Designing a minibinder for a DUF1905 domain-containing protein

Target, a DUF1905 domain-containing protein from Actinomycetes: MDFSFSAEMWEWRGPAPFYFLSLPVDLADEIKTAASLLSYGWGMIPVVATIRGRDFKTSMFSKNGTYVLPIKNEVRLPLKLAVDELIEVSLRLGA

Starting minibinder: DEEELRRVFEAALEELLEENFPGDEERRARIRAGARFLLDEFGVPLDSPENARAQAKDIFDIQKN

Predicted complex (target, then binder):
Amino acid sequence: MDFSFSAEMWEWRGPAPFYFLSLPVDLADEIKTAASLLSYGWGMIPVVATIRGRDFKTSMFSKNGTYVLPIKNEVRLPLKLAVDELIEVSLRLGA
Amino acid sequence: DEEELRRVFEAALEELLEENFPGDEERRARIRAGARFLLDEFGVPLDSPENARAQAKDIFDIQKN
């Protein structure tokens, strides 16, 4: 199952900064349904994400009524993704 | 030593889970899984008990909403 969205990347500052994309809420409902068919009970959703032609594996988790997609430094830095930049993302579940 | 610091991280996380979500086993399990994922894939190395507790608090705070 494939989904696409755009979101601004945001930073969570702490001892180790984390960078996230939040899914639009309407897409989160579709993702929740798909995840119930593919995984059970614990809220982590494994995906293959594609940003600017670069595929990477990660997991999404629930936050603030939607899902958040963490972005690894090995993806963020080569693609020069910036905080508050609007980024187009394709997600693949169940692959 | 790395095992010891990992145990400090896990103990700090368990304390936060018990304080904030007593009896909510599904949410506690979900937060544990996310915390291990975030530490392993995105965290900085655990290099002291203070750092281990700080990362546990930070990662917990990311997920508690």
């Amino acid at each position: 199952m494939d989904f696409s969205f755009s979101a601004e990347m945001w930073e969570w500052r702490g001892p180790a900064p984390f960078y996230f994309l939040s899914l639009p809420v309407d897409l989160a409902d579709e993702i929740k349904t798909a995840a119930s068919l593919l995984s059970y009970g614990w809220g982590m959703i494994p995906v293959v994400a594609t940003i600017r032609g670069r595929d990477f594996k990660t997991s999404m988790f629930s936050k603030n009524g939607t899902y958040v997609l963490p972005i690894k430094n090995e993806v963020r830095l080569p693609l020069k993704l910036a905080v508050d930049e609007l980024i187009e993302v394709s997600l693949r579940l169940g692959a | 030593d790395e095992e010891e610091l990992r145990r400090v991280f896990e103990a700090a996380l368990e304390e936060l889970l018990e304080e904030n979500f007593p009896g909510d086993e599904e949410r506690r399990a979900r937060i544990r899984a996310g915390a291990r994922f975030l530490l392993d894939e995105f965290g900085v190395p655990l290099d002291s008990p203070e750092n281990a507790r700080a990362q546990a608090k930070d990662i917990f705070d990311i997920q508690k909403n």

The target site combines aromatic strand residues (Trp12, Phe18, Phe20, Phe61) with loops carrying Pro15, Trp42 and Lys72. The 65-residue binder meets it mainly through helices 2 and 3. No experiments underlie the structures or outcomes here; all are computed predictions. Each design is made from the running best and compared with it.

What does p.Asp58Phe do in helix 3? Predicted affinity decreases, and the starting design stays. Asp58 hydrogen-bonds to target Trp12 and rests against target Pro15, whereas the mutant cannot be placed reliably. Phenylalanine's bulk and lack of a polar group may both be responsible.

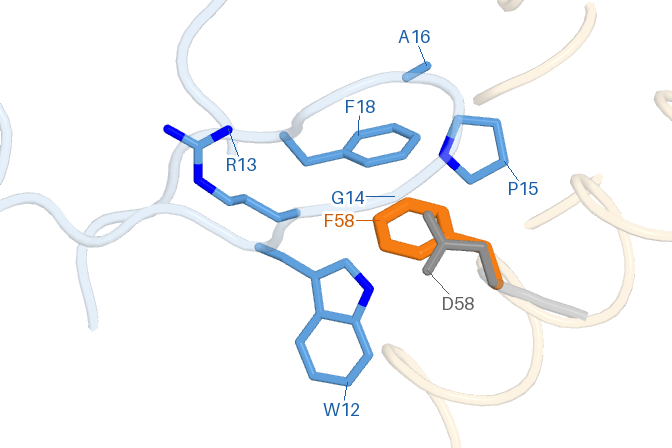
The p.Asp58Phe variant is laid onto the earlier pose near target Trp12 and Pro15, with the old side chain gray, the new one orange and target residues blue. The close-ups each come from a single predicted structure, whose polar contacts are dashed; a bond that most other predictions lack is treated as absent in the text.

How do p.Ala33Asp in helix 2 and p.Gln63Met in helix 3 fare together? They are strongly favored by the calculation and give the new running best. Position 33 trades contact with target Trp42 for a glancing touch on target Met44, while position 63 stays against target Phe61. Nonpolar methionine plausibly suits that ring better than glutamine, but neither mutation can be credited alone.

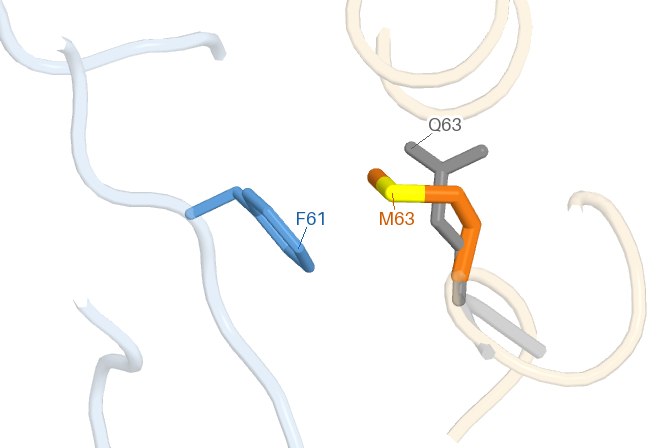
The p.Gln63Met mutation beside target Phe61.

What follows from p.Arg30Ser in helix 2 with p.Met63Tyr in helix 3? The design is far inferior by the score and is dropped. Arg30 had lain against target Trp42 and Gly43, and Met63 against target Phe61; now no dependable pose emerges. Either shortening arginine or replacing flexible methionine with a rigid ring could be the cause.

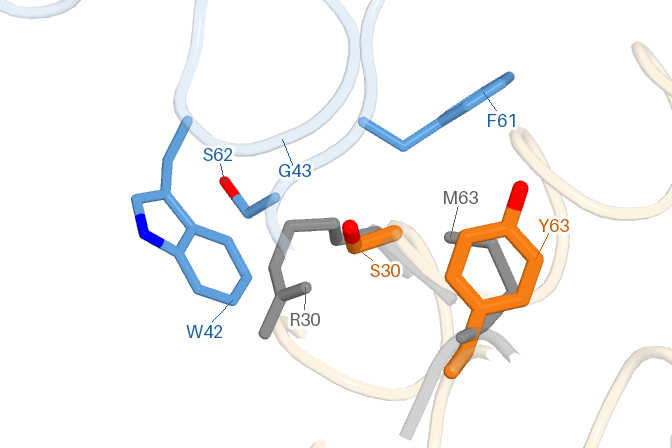
Mutations p.Arg30Ser and p.Met63Tyr with target Trp42, Gly43 and Phe61.

How does p.Phe42Asp in helix 2 compare? It is disfavored by the calculation, so Phe42 stays. The ring had nestled among target Phe18, Pro70, Ile71 and Lys72. With aspartate the binder shifts, position 42 makes a backbone hydrogen bond with target Asn64, and binder Phe37 leaves target Ser59 and Pro70. This largely nonpolar patch probably needs a hydrophobic partner.

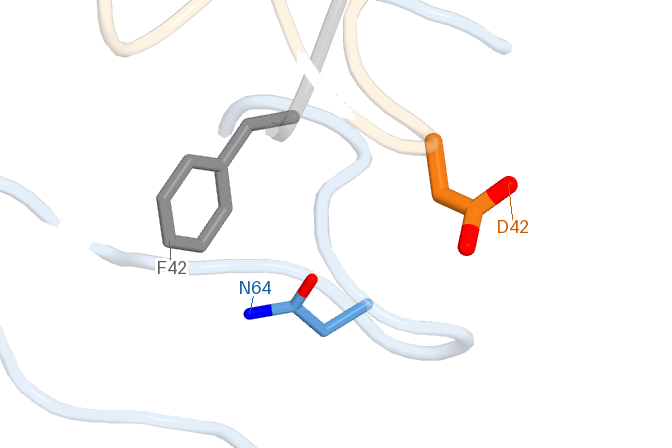
The p.Phe42Asp mutation near target Asn64, with the old binder laid onto the new pose.

What about p.Gln55Phe in helix 3 with p.Asn65Tyr at the C-terminus? Predicted affinity decreases sharply, and neither is kept. Gln55 had touched target Pro15, and Asn65 had shared a backbone hydrogen bond with target Asn64. The mutant's placement is too uncertain to show which ring causes trouble.

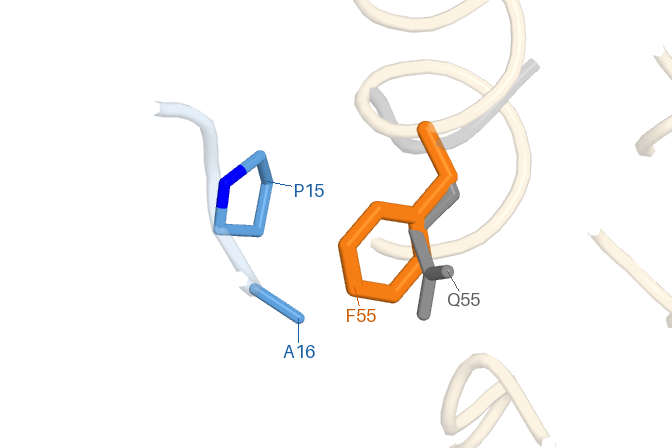
The p.Gln55Phe mutation beside target Pro15 and Ala16.

What happens when p.Phe42Gly removes that helix 2 side chain? The design is inferior by the score and is set aside. Of the ring's former partners, glycine only grazes target Phe18, and binder Ile62 loses target Phe20. Together with the aspartate result, this suggests that losing the ring is itself costly.

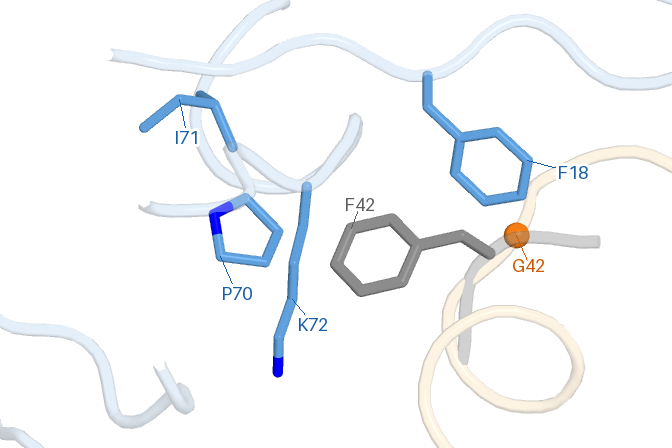
The p.Phe42Gly mutation among target Phe18, Pro70, Ile71 and Lys72.

How does p.Ile62Val in helix 3 fare? Predicted affinity decreases, so Ile62 remains. Isoleucine touches target Trp12, Phe18, Phe20 and Phe61. Valine keeps the backbone hydrogen bond to target Lys63 but loses Phe18 and Phe61, apparently because it is too short to span the aromatic cluster.

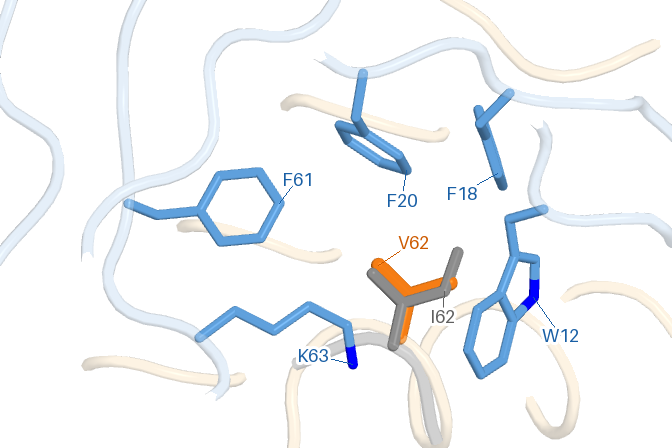
The p.Ile62Val mutation with target Trp12, Phe18, Phe20 and Phe61.

And p.Ile62Gln at the same position? It is strongly disfavored by the calculation and is discarded. No reliable binding arrangement is found to replace isoleucine's aromatic contacts. Burying a polar amide among those rings is probably harder to tolerate than valine's missing carbon.

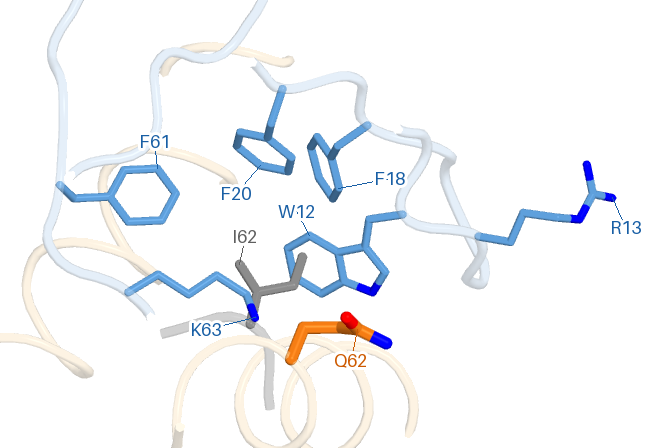
The p.Ile62Gln mutation with target Trp12, Phe18, Phe20 and Phe61.

What does p.Pro45Glu do in the loop between helices 2 and 3? Predicted affinity increases, making this the running best. Neither residue contacts the target steadily. Elsewhere, binder Val44 and Asp58 gain packing against target Phe18 and Trp12, respectively, while binder Glu41 loses packing against target Lys72. Removing proline's backbone constraint may let the loop settle differently.

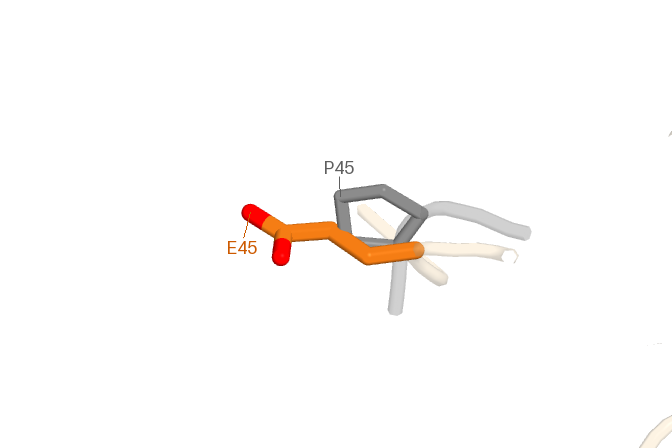
The p.Pro45Glu mutation, with no target residue close enough to draw.

How does p.Arg6Tyr in helix 1 compare? It is superior by the score and is carried forward. Position 6 has no lasting target contact before or after, so the effect seems indirect. Binder Ala29 now meets target Trp42, and binder Asp33 hydrogen-bonds to that residue's backbone and touches target Met44, although binder Arg30 leaves target Gly43.

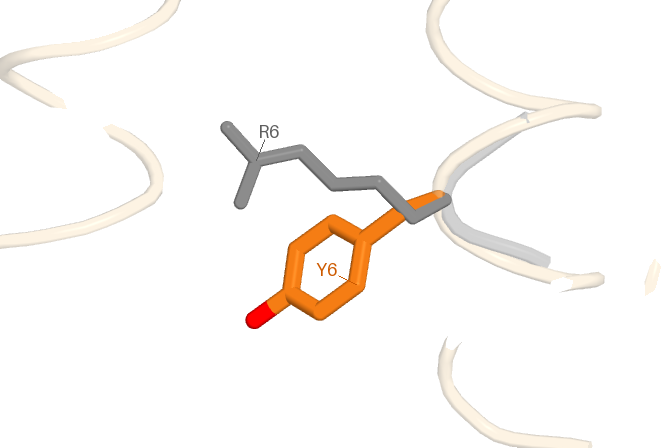
The p.Arg6Tyr mutation, with no target residue near enough to show.

What comes of adding a hydroxyl in helix 2 through p.Phe37Tyr? Predicted affinity is essentially unchanged, and Phe37 stays. Tyrosine keeps target Met44 and Ser59 and adds hydrogen bonds to target Thr58 and the Ser59 backbone. However, it loses target Pro70, and binder Asp33 loses Met44, so gains and losses may cancel.

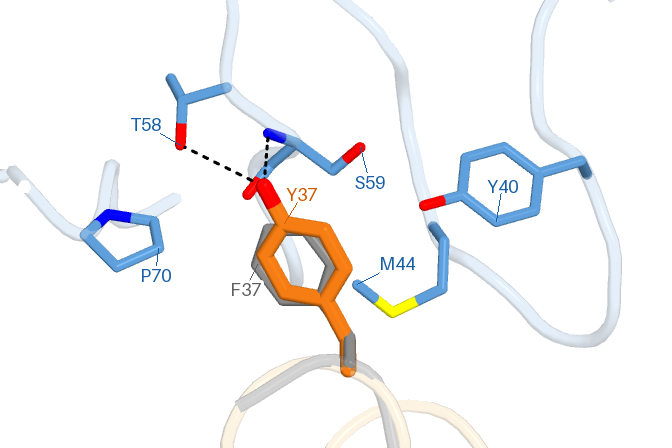
The p.Phe37Tyr mutation near target Met44, Thr58, Ser59 and Pro70.

What about p.Arg30Leu, also in helix 2? The calculation disfavors it, and Arg30 is retained. Leucine touches target Gly43 instead of Trp42. Binder Glu26 and Ala29 also lose that tryptophan, and binder Asp33 loses its hydrogen bond there. Arginine's long side chain may help seat this whole stretch.

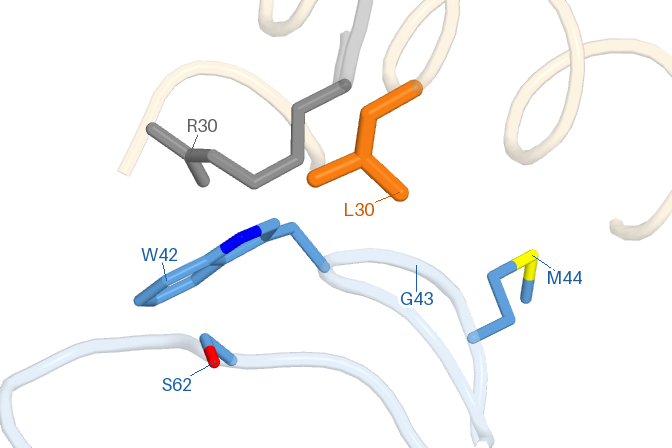
The p.Arg30Leu mutation beside target Trp42 and Gly43.

How do p.Gly43Asp in the loop after helix 2 and p.Asp58Ser in helix 3 fare? Predicted affinity increases, and both join the running best. Position 43 still lacks steady target contact, while Ser58 keeps the hydrogen bond to target Trp12 without aspartate's packing on Trp12 and Pro15. Binder Leu38 gains target Phe20, and binder Glu41 gains a hydrogen bond to target Thr58 and packing against target Lys72, though binder Asp33 loses target Met44. Either mutation could drive this adjustment.

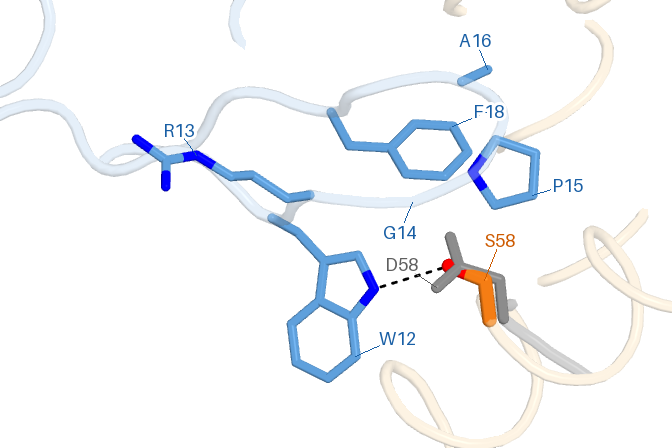
The p.Asp58Ser mutation near target Trp12 and Pro15.

What follows from p.Asn20His in helix 1 with p.Asp33Ala in helix 2? The design is about level by the score and is not adopted. Neither residue at position 20 engages the target consistently. Ala33 still touches target Trp42 but loses the hydrogen bond to its backbone, suggesting that bond is dispensable unless His20 compensates.

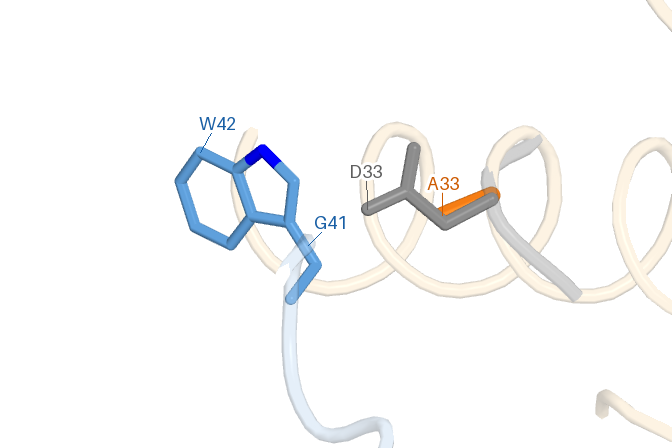
The p.Asp33Ala mutation beside target Gly41 and Trp42.

What does p.Glu41Asp do in helix 2? Predicted affinity decreases, so Glu41 stays. Aspartate preserves the packing and salt bridge with target Lys72 but loses the hydrogen bond to target Thr58, and binder Phe42 loses target Tyr19. Since the charge is unchanged, reach probably matters.

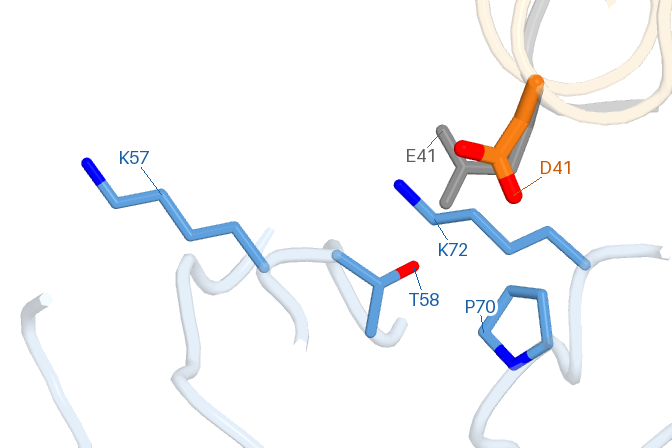
The p.Glu41Asp mutation near target Thr58 and Lys72.

How does p.Ser58Trp in helix 3 compare? It is far inferior by the score and is dropped. Tryptophan spreads over target Trp12 through Pro15, and a backbone hydrogen bond to Trp12 replaces serine's bond. Binder Ile62 gains packing against target Lys63 but loses target Phe18 and Phe61. Bulk here may pry Ile62 from the aromatic cluster, consistent with the earlier phenylalanine result.

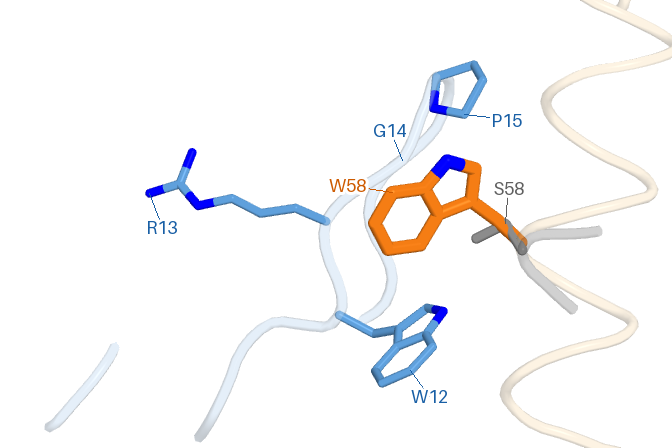
The p.Ser58Trp mutation with target Trp12, Arg13, Gly14 and Pro15.

What about p.Glu41Trp in helix 2 with p.Met63Ile in helix 3? The calculation strongly disfavors the pair, and neither is kept. Trp41 touches target Thr58, Pro70 and Lys72 and hydrogen-bonds to the Pro70 backbone, but forfeits the salt bridge and the Thr58 bond. Ile63 loses steady contact with target Phe61, and binder Leu38 loses target Phe18. Losses at either position could explain the result.

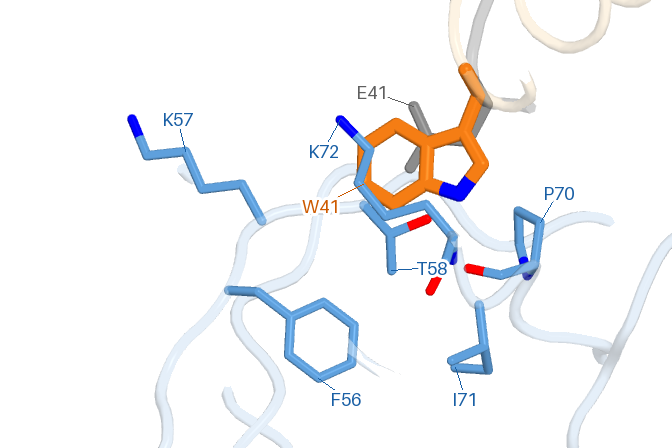
The p.Glu41Trp mutation near target Thr58, Pro70 and Lys72.

How do p.Ile59Phe in helix 3 and p.Asn65Thr at the C-terminus fare? Predicted affinity decreases, leaving the running best unchanged. Position 59 still touches target Phe18, while Thr65 keeps the backbone bond to target Asn64 and adds hydrogen bonds to target Lys63 and Asn64. Despite some new packing elsewhere, binder Leu38 loses target Phe18, and binder Phe42 loses target Tyr19 and Ile71. The larger Phe59 may crowd its neighbors, though its effect is not isolated.

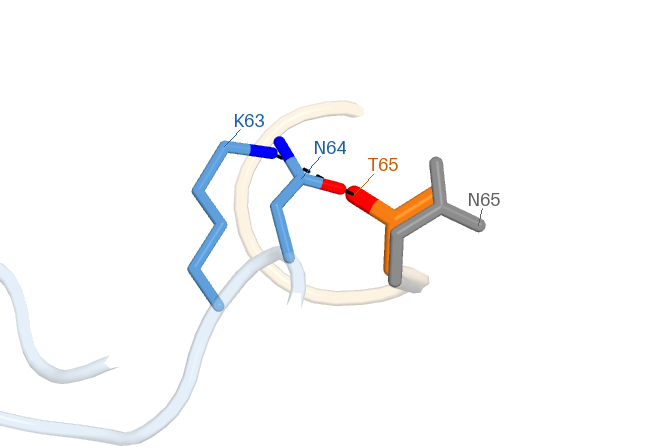
The p.Asn65Thr mutation beside target Lys63 and Asn64.

The overall best design carries p.Arg6Tyr, p.Ala33Asp, p.Gly43Asp, p.Pro45Glu, p.Asp58Ser and p.Gln63Met. It is far superior to the start by the score, and its interface is predicted with confidence.

Final sequence: DEEELYRVFEAALEELLEENFPGDEERRARIRDGARFLLDEFDVELDSPENARAQAKSIFDIMKN

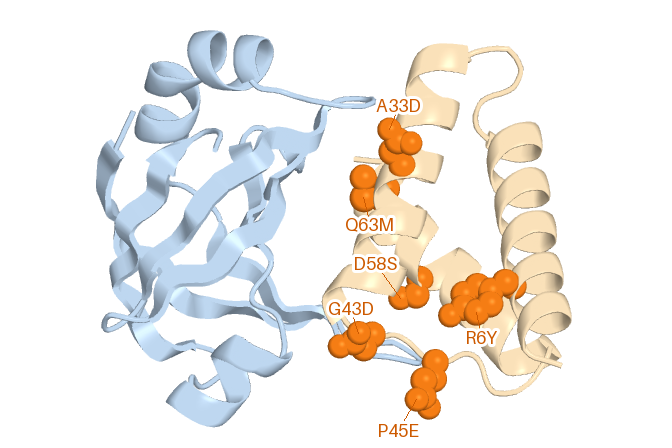
The whole final complex, with the target pale blue, the binder pale orange and side chains that differ from the start as orange spheres.

For this target, the predictions favor a hydrophobic center. Binder Ile62 spans target Trp12, Phe18 and Phe61, and binder Phe42 covers the patch around target Phe18 and Pro70, supported by binder Phe37, Leu38, Ile59 and Met63. Around that center they favor a long acidic side chain at binder position 41 for target Thr58 and Lys72, arginine at 30 against target Trp42, and a small polar residue at 58 for target Trp12. Binder Tyr6 and Glu45 are favored too, without steady target contact. The predictions argue against smaller or polar replacements at 42 and 62, shorter side chains at 30 and 41, and aromatic bulk at 58, even where it adds contacts.